Scientist: The target is a PilZ domain-containing protein from Betaproteobacteria: MPPFDPYHERRGARRLQMGCKARIKSLHTGETHYGECVDLSVDGMAFRSSFVPQHGERLSVIVLAPAVGGLPGKPLEAEVEVRRCNEVKRGLVYEIGTRIIKRKN

The starting design is an 86-residue minibinder: EDNIFENLKDTLRDLDIESGIELLALFLSFLSGNGAEAGEELKKASKSKSKEEIKEIFRRVIKRVFPDEKYPEEAIEAFEDFLDSQ

This is the structural model for those sequences.
Amino acid sequence: MPPFDPYHERRGARRLQMGCKARIKSLHTGETHYGECVDLSVDGMAFRSSFVPQHGERLSVIVLAPAVGGLPGKPLEAEVEVRRCNEVKRGLVYEIGTRIIKRKN
Amino acid sequence: EDNIFENLKDTLRDLDIESGIELLALFLSFLSGNGAEAGEELKKASKSKSKEEIKEIFRRVIKRVFPDEKYPEEAIEAFEDFLDSQ
């Protein structure tokens, strides 16, 4: 039995829930898809879209800034790698979990 | 309705200081191109500075990241509450 480890009490990164419009471009095919960024963590983003990517597919994403007290924001641009794709509504909506490779701004 | 800042507060509540600062820096990057710089400065401070010093540094870098009187008070409140909970 391992000694007490306070880091085990903080299992997994919590996700910041959000709903920001997103443009998703496959770096494998060049095709562009649209959807919503639904959460953000320290090392990842999840999207909802009709796009069904392959595991490991690299994507260039642009996520529009959330509305915050009327402040103008800059779109977040990032390159991400697909880690999961789960069906939310068959044939219509999939949740795409990604790892952030790098932020471009 | 659902407020991104309430979600931010809820998410930060269970993170350690390092993870919380990284999430905040990423969130600030949505609001300004200088969010990554703010995050690096705060991460460095978290390794050697007191909570009160980290709060002071945070307010200073936020003023640098956003124009005067246009910075997101709710994000400031969320982060300071997070620090107090540590």

Where do they meet?

Colleague: The binder's first helix runs along the target's R14–M18 loop. Its second helix lies against target strand residues L40, S41, V63, L76 and R103, reaching the loop around A65–V68. All structures and binding outcomes here come from computational prediction, not measurement.

Scientist: What does the replacement E1S do? The binder's terminal glutamate has no lasting target contact.

Colleague: Predicted affinity is essentially unchanged. Serine finds no partner either, so we keep the starting design.

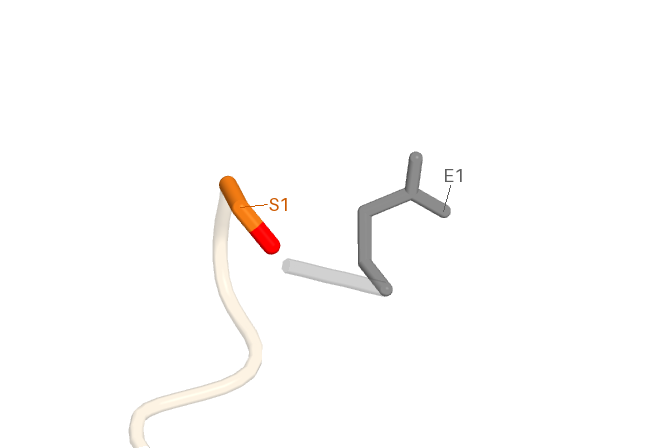
The E1S site, with no target residue nearby and the old binder overlaid on the new pose; close-ups show old side chains in gray, new ones in orange and target residues in blue. Only one of the repeated predictions is pictured each time, with dashes for its possible hydrogen bonds; the description keeps to bonds found in a majority of the models.

Scientist: And I4T/L31Y? I4, in the first helix, rests on target L16 and M18, while L31, in the second, touches target V68.

Colleague: This design is predicted to bind more tightly and becomes the current lead. T4 only grazes target M18, but Y31 spreads across target M18, A65, V68, L71, P72 and G73 and hydrogen-bonds to the P66 backbone. A broad ring with a polar tip plausibly suits this loop, though the two replacements aren't tested separately.

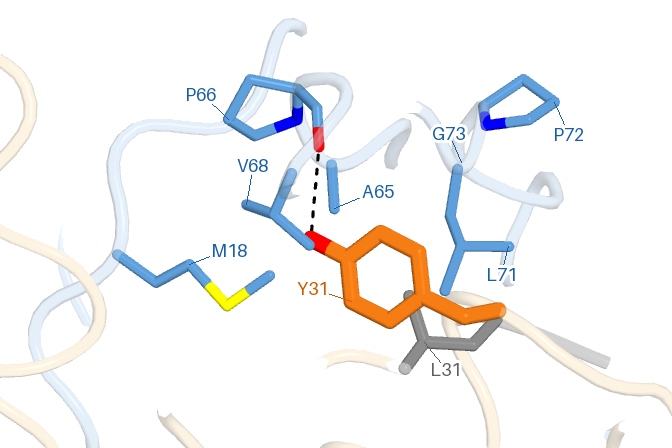
L31Y with target M18, A65, P66, V68, L71, P72 and G73.

Scientist: What about F30L, next door? The phenylalanine contacts target L40, V63, A65 and L76, and its backbone bonds to that of target K74.

Colleague: The modelled interaction gets stronger, so L30 joins the current lead. Leucine trades target V63 for M18 and keeps the other contacts. This hydrophobic patch may fit a smaller, branched side chain more comfortably, although the contacts alone don't explain the gain.

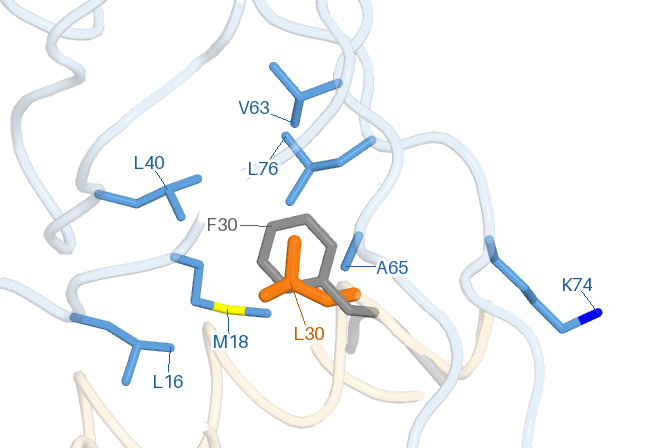
F30L among target L16, M18, L40, V63, A65, K74 and L76.

Scientist: Take E1S/G33S. Here E1 brushes target A67, and G33, in the loop after the second helix, brushes target K74.

Colleague: The prediction puts it about level with the current lead, which stays. S1 has no steady partner, and S33 settles against target K74 without apparent benefit.

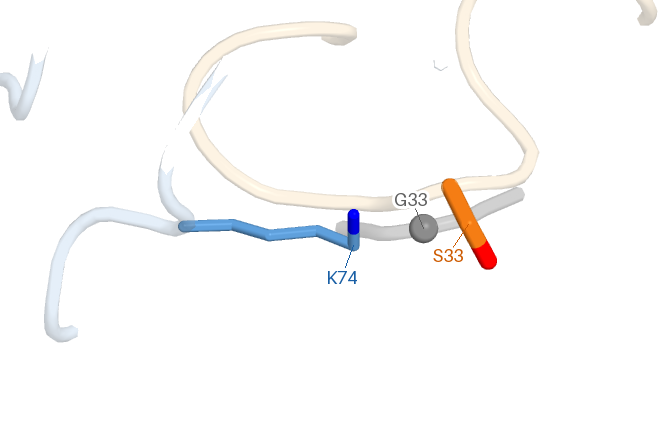
G33S beside target K74.

Scientist: How does S19N/A25S fare? Both positions are in the second helix, and neither holds a steady target contact.

Colleague: Predicted affinity is higher, making this the current lead. N19 meets target V42, and S25 forms side-chain and backbone hydrogen bonds with target R103. Binder S29 and G33 also gain hydrogen bonds to target N105. Anchoring this polar edge probably helps, but the credit belongs to the pair.

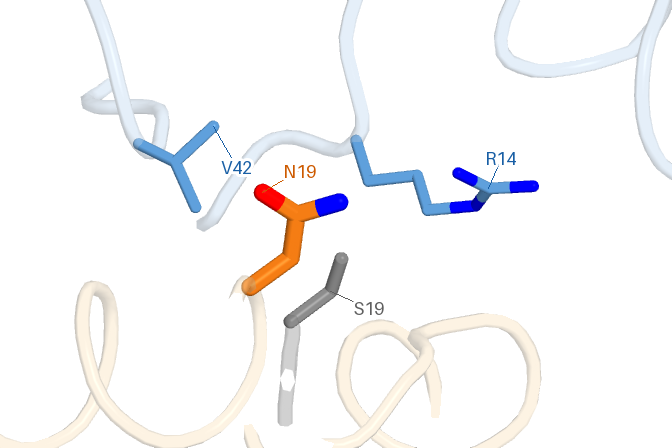
S19N with target R14 and V42.

Scientist: Consider F27M/Y31Q/S32G. F27 now only skims target L16, Y31 covers the target's A65–G73 loop, and S32 skims target K74.

Colleague: It comes out far behind in the prediction, with no reliable placement from which to read contacts. Losing the tyrosine ring and putting flexible glycine at the helix end could both hurt.

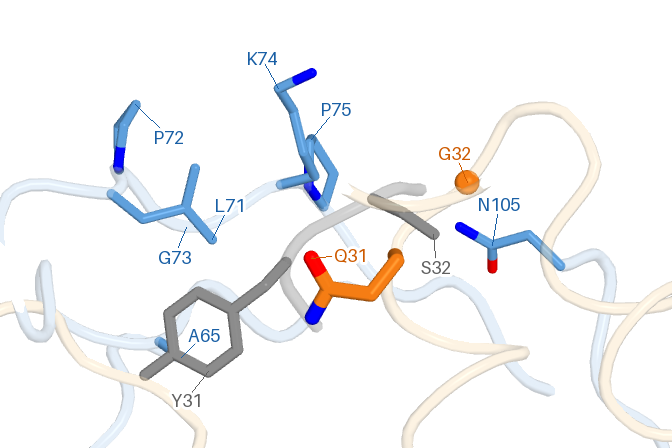
Y31Q and S32G overlaid on the earlier pose, near target A65, L71–P75 and N105.

Scientist: What happens with E1S/Y31F? E1 is free of the target, while Y31 has its loop contacts and the bond to target P66.

Colleague: The modelled interaction gets much weaker. S1 stays free, and F31 retains only target A65 and V68, without the hydrogen bond. Since E1S was neutral earlier, the missing hydroxyl is the likely cause.

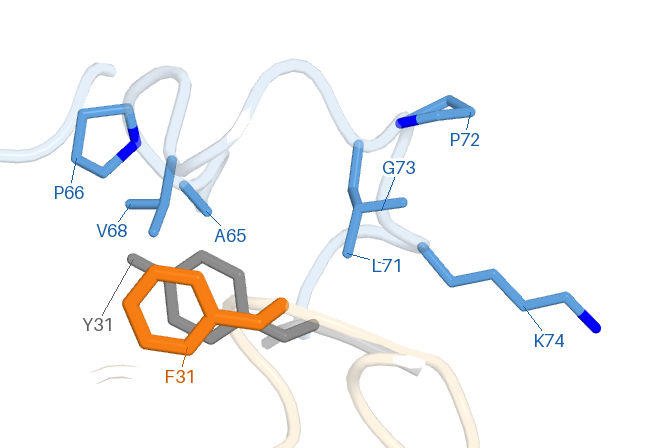
Y31F with target A65, P66, V68 and L71–K74.

Scientist: And E1Q/L15Y/Y31F? E1 and Y31 start as before, and L15, between the binder's first two helices, leans on target R14.

Colleague: This design is predicted to bind more weakly. Q1 contacts nothing steadily, and F31 again holds just target A65 and V68. Y15 reaches target A13, R14 and V42 and bonds to the R14 backbone. That may soften the loss, but the current lead stands.

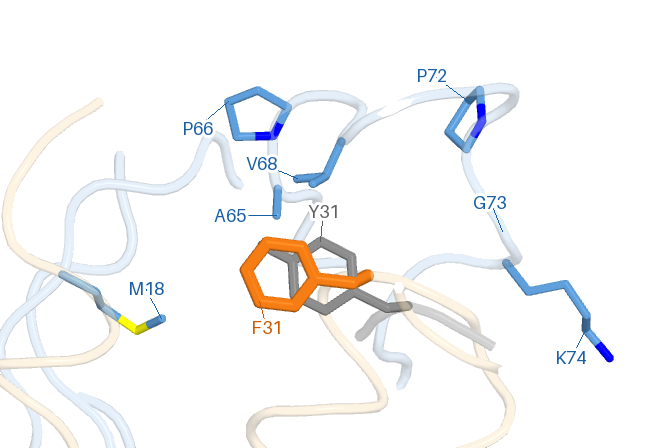
Y31F with target M18, A65, P66, V68 and P72–K74.

Scientist: How about L15A/L26A/S29Q? L15 touches target R14. In the second helix, L26 lies against target L40 and R103, while S29 touches target L76 and hydrogen-bonds to R103 and the N105 backbone.

Colleague: Predicted affinity is far lower, and the binding arrangement is uncertain. The alanines remove hydrophobic surface, and glutamine may be too long for serine's place, but their effects can't be separated.

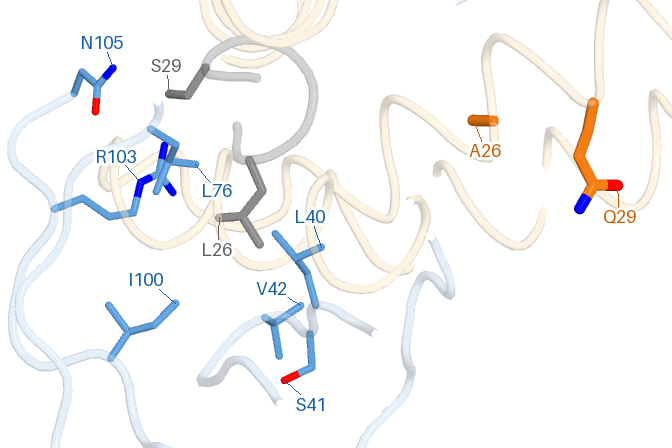
S29Q and L26A overlaid on the earlier pose, near target L40–V42, L76, I100, R103 and N105.

Scientist: What does A36P do? This alanine in the binder's third helix sits against target N105.

Colleague: It is predicted to destabilize the complex. Proline hardly reaches target N105, binder S25 loses its bonds to target R103, and binder E22 leaves target V42. Proline is rigid and lacks a backbone NH, so it may disturb how this whole edge sits.

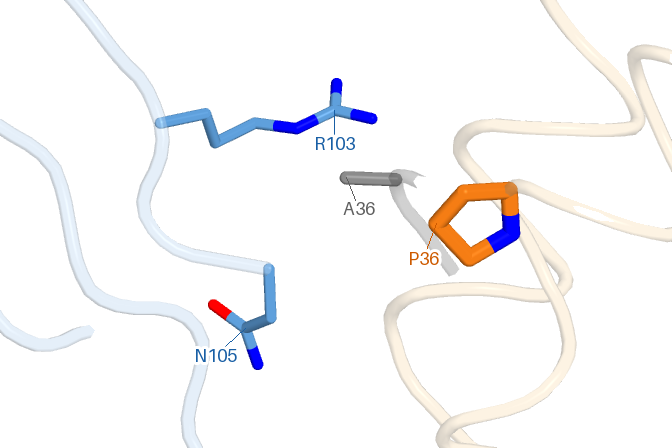
A36P near target R103 and N105.

Scientist: Take L8K/L26D/Y31E. L8, in the first helix, rests on target L16, L26 on target L40 and R103, and Y31 on the target's A65–G73 loop.

Colleague: The prediction puts it far behind, without a trustworthy pose. Each replacement brings charge to a largely nonpolar contact, where shedding water is probably costly, even with target R103 near position 26.

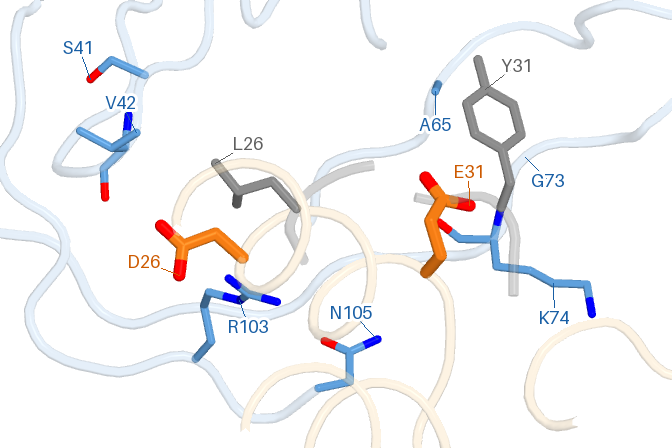
Y31E and L26D overlaid on the earlier pose, near target S41, V42, A65, G73, K74, R103 and N105.

Scientist: And L23H/L26F/K70R? L23, in the second helix, contacts target L16, L26 contacts target L40 and R103, and binder loop residue K70 grazes target L71.

Colleague: It is predicted to bind far more weakly, and its position on the target is unresolved. Rigid rings at 23 and 26 might crowd the helix against the target, but no single replacement can be blamed.

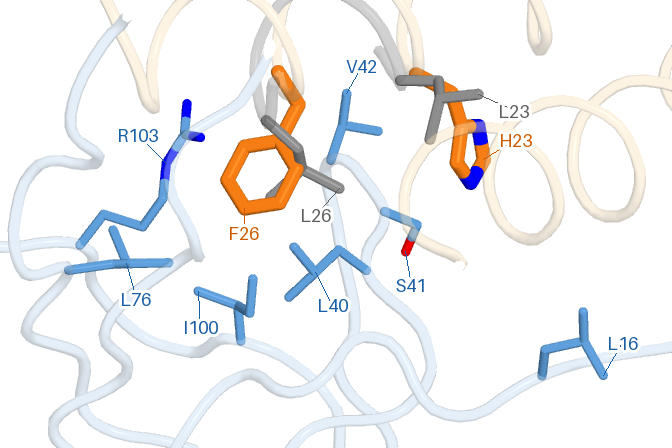
L26F and L23H with target L16, L40–V42, L76, I100 and R103.

Scientist: What about Y31L/G33P? Y31 spans its target loop and bonds to P66, and the G33 backbone bonds to target N105.

Colleague: The modelled interaction becomes much weaker, with no dependable docking. Leucine gives up both ring and hydroxyl, while proline restricts the turn after the helix. Either could contribute.

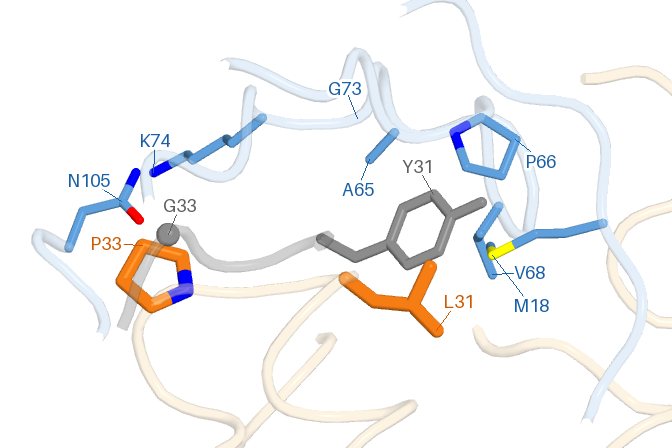
Y31L and G33P with target M18, A65, P66, V68, G73, K74 and N105.

Scientist: How does L15M fare alone? The leucine leans on target R14.

Colleague: Predicted affinity hardly moves, and the current lead stays. Methionine makes the same contact, suggesting that either side chain can lie along the arginine's nonpolar stem.

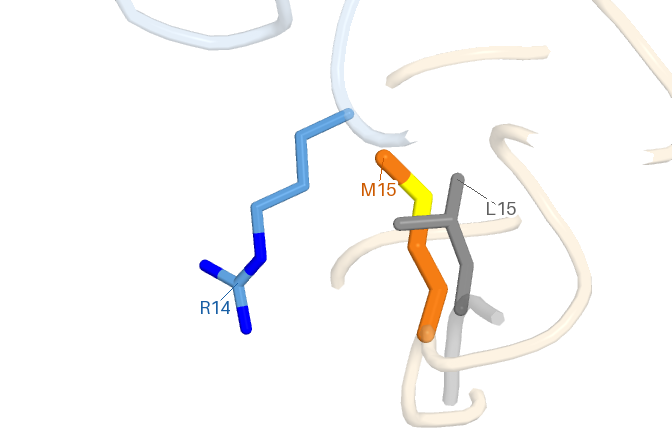
L15M beside target R14.

Scientist: Consider T11E/K70Y. T11, in the first helix, touches target R14 and R15 and bonds to the R15 backbone. K70 just reaches target L71.

Colleague: This design comes out behind in the prediction. E11 keeps both interactions with target R15 but loses R14, and Y70 meets target G69. Binder S25 also loses its bonds to target R103. Glutamate forms no salt bridge despite the neighboring arginines, though either replacement could explain the decline.

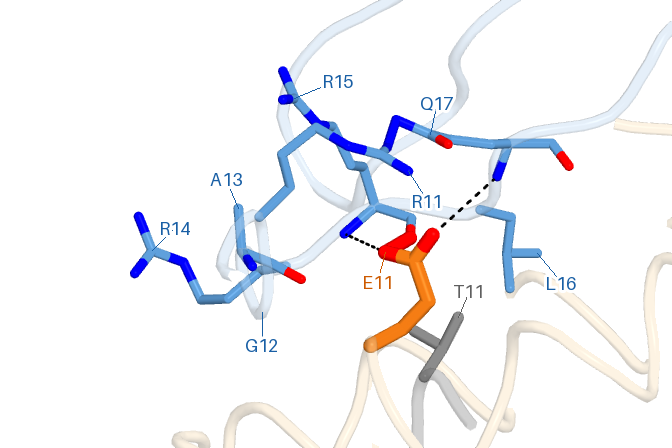
T11E beside target R11–Q17.

Scientist: What does Y31F do by itself? The tyrosine contacts target M18, A65, V68 and L71–G73, and bonds to the P66 backbone.

Colleague: It is predicted to destabilize the complex greatly. F31 keeps only target V68, and binder G33 loses its bond to target N105. Only the hydroxyl has been removed, so it probably holds ring and loop together through the P66 bond.

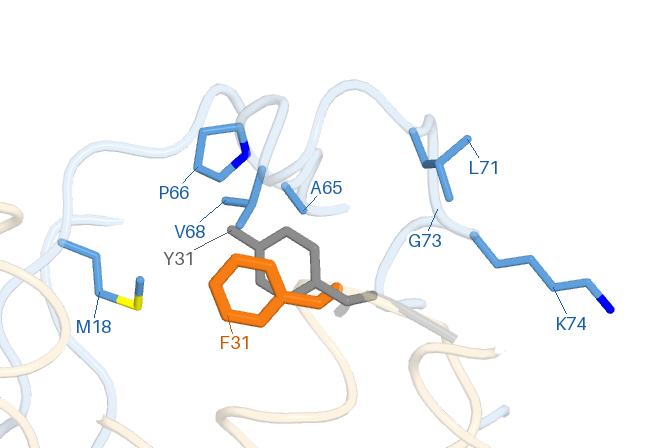
Y31F with target M18, A65, P66, V68, L71, G73 and K74.

Scientist: And T4M/L15M/L26M? T4 skims target L16 and M18, L15 touches target R14, and L26 lies on target L40 and R103.

Colleague: The modelled interaction gets stronger, and this becomes the current lead. M4 rests on target M18, M15 keeps R14, and M26 adds S41 and V42 to leucine's contacts. Binder D14 gains a salt bridge with target R14, although binder S29 loses target L76 and R103. L15M was neutral alone, so flexible methionine likely fits better at 4, 26 or both.

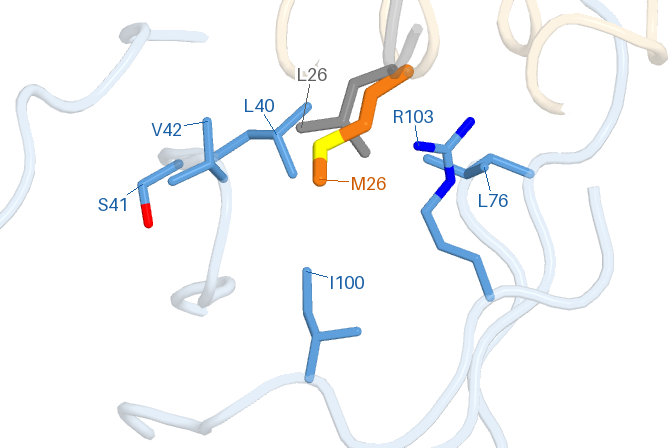
L26M with target L40–V42, L76, I100 and R103.

Scientist: Which design is best overall?

Colleague: That one, carrying I4M/L15M/S19N/A25S/L26M/F30L/L31Y relative to the start. Its predicted affinity is far higher than the starting design's, and the modelled interface is confident. Its sequence is: EDNMFENLKDTLRDMDIENGIELLSMFLSLYSGNGAEAGEELKKASKSKSKEEIKEIFRRVIKRVFPDEKYPEEAIEAFEDFLDSQ

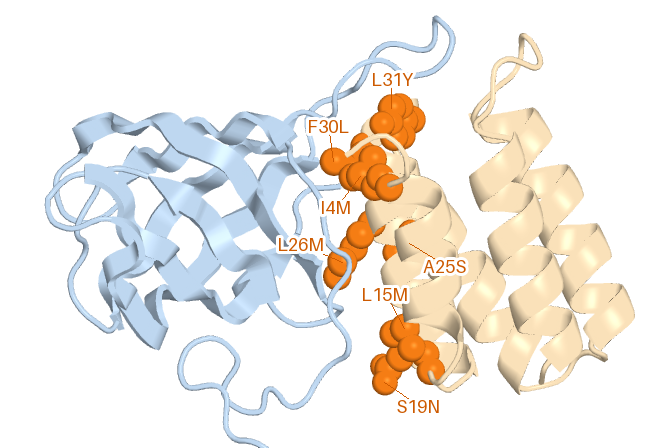
The whole final complex, with the target pale blue, the binder pale orange and side chains differing from the start as orange spheres.

Scientist: So what does this target want from a binder?

Colleague: The predictions most clearly favor tyrosine at binder position 31, covering the target's A65–G73 loop and bonding to the P66 backbone. They prefer leucine to phenylalanine at 30, against target A65 and L76. With less isolated evidence, they favor flexible hydrophobic side chains at 26, over target L40–V42 and R103, and at 4, against target M18.

The favored design also keeps binder L8 and F27 on target L16, with T11 and D14 at target R14. Along the polar edge, it has N19 at target V42, and small residues at 25, 29, 33 and 36 that hydrogen-bond to target R103 or N105. Position 15 accepts leucine or methionine, and position 1 appears to matter little.

The predictions argue against removing the Y31 hydroxyl or placing proline at 36. More tentatively, since these changes came in combinations, they disfavor charges on the hydrophobic face, rings at 23 and 26, alanine at 26 and proline at 33.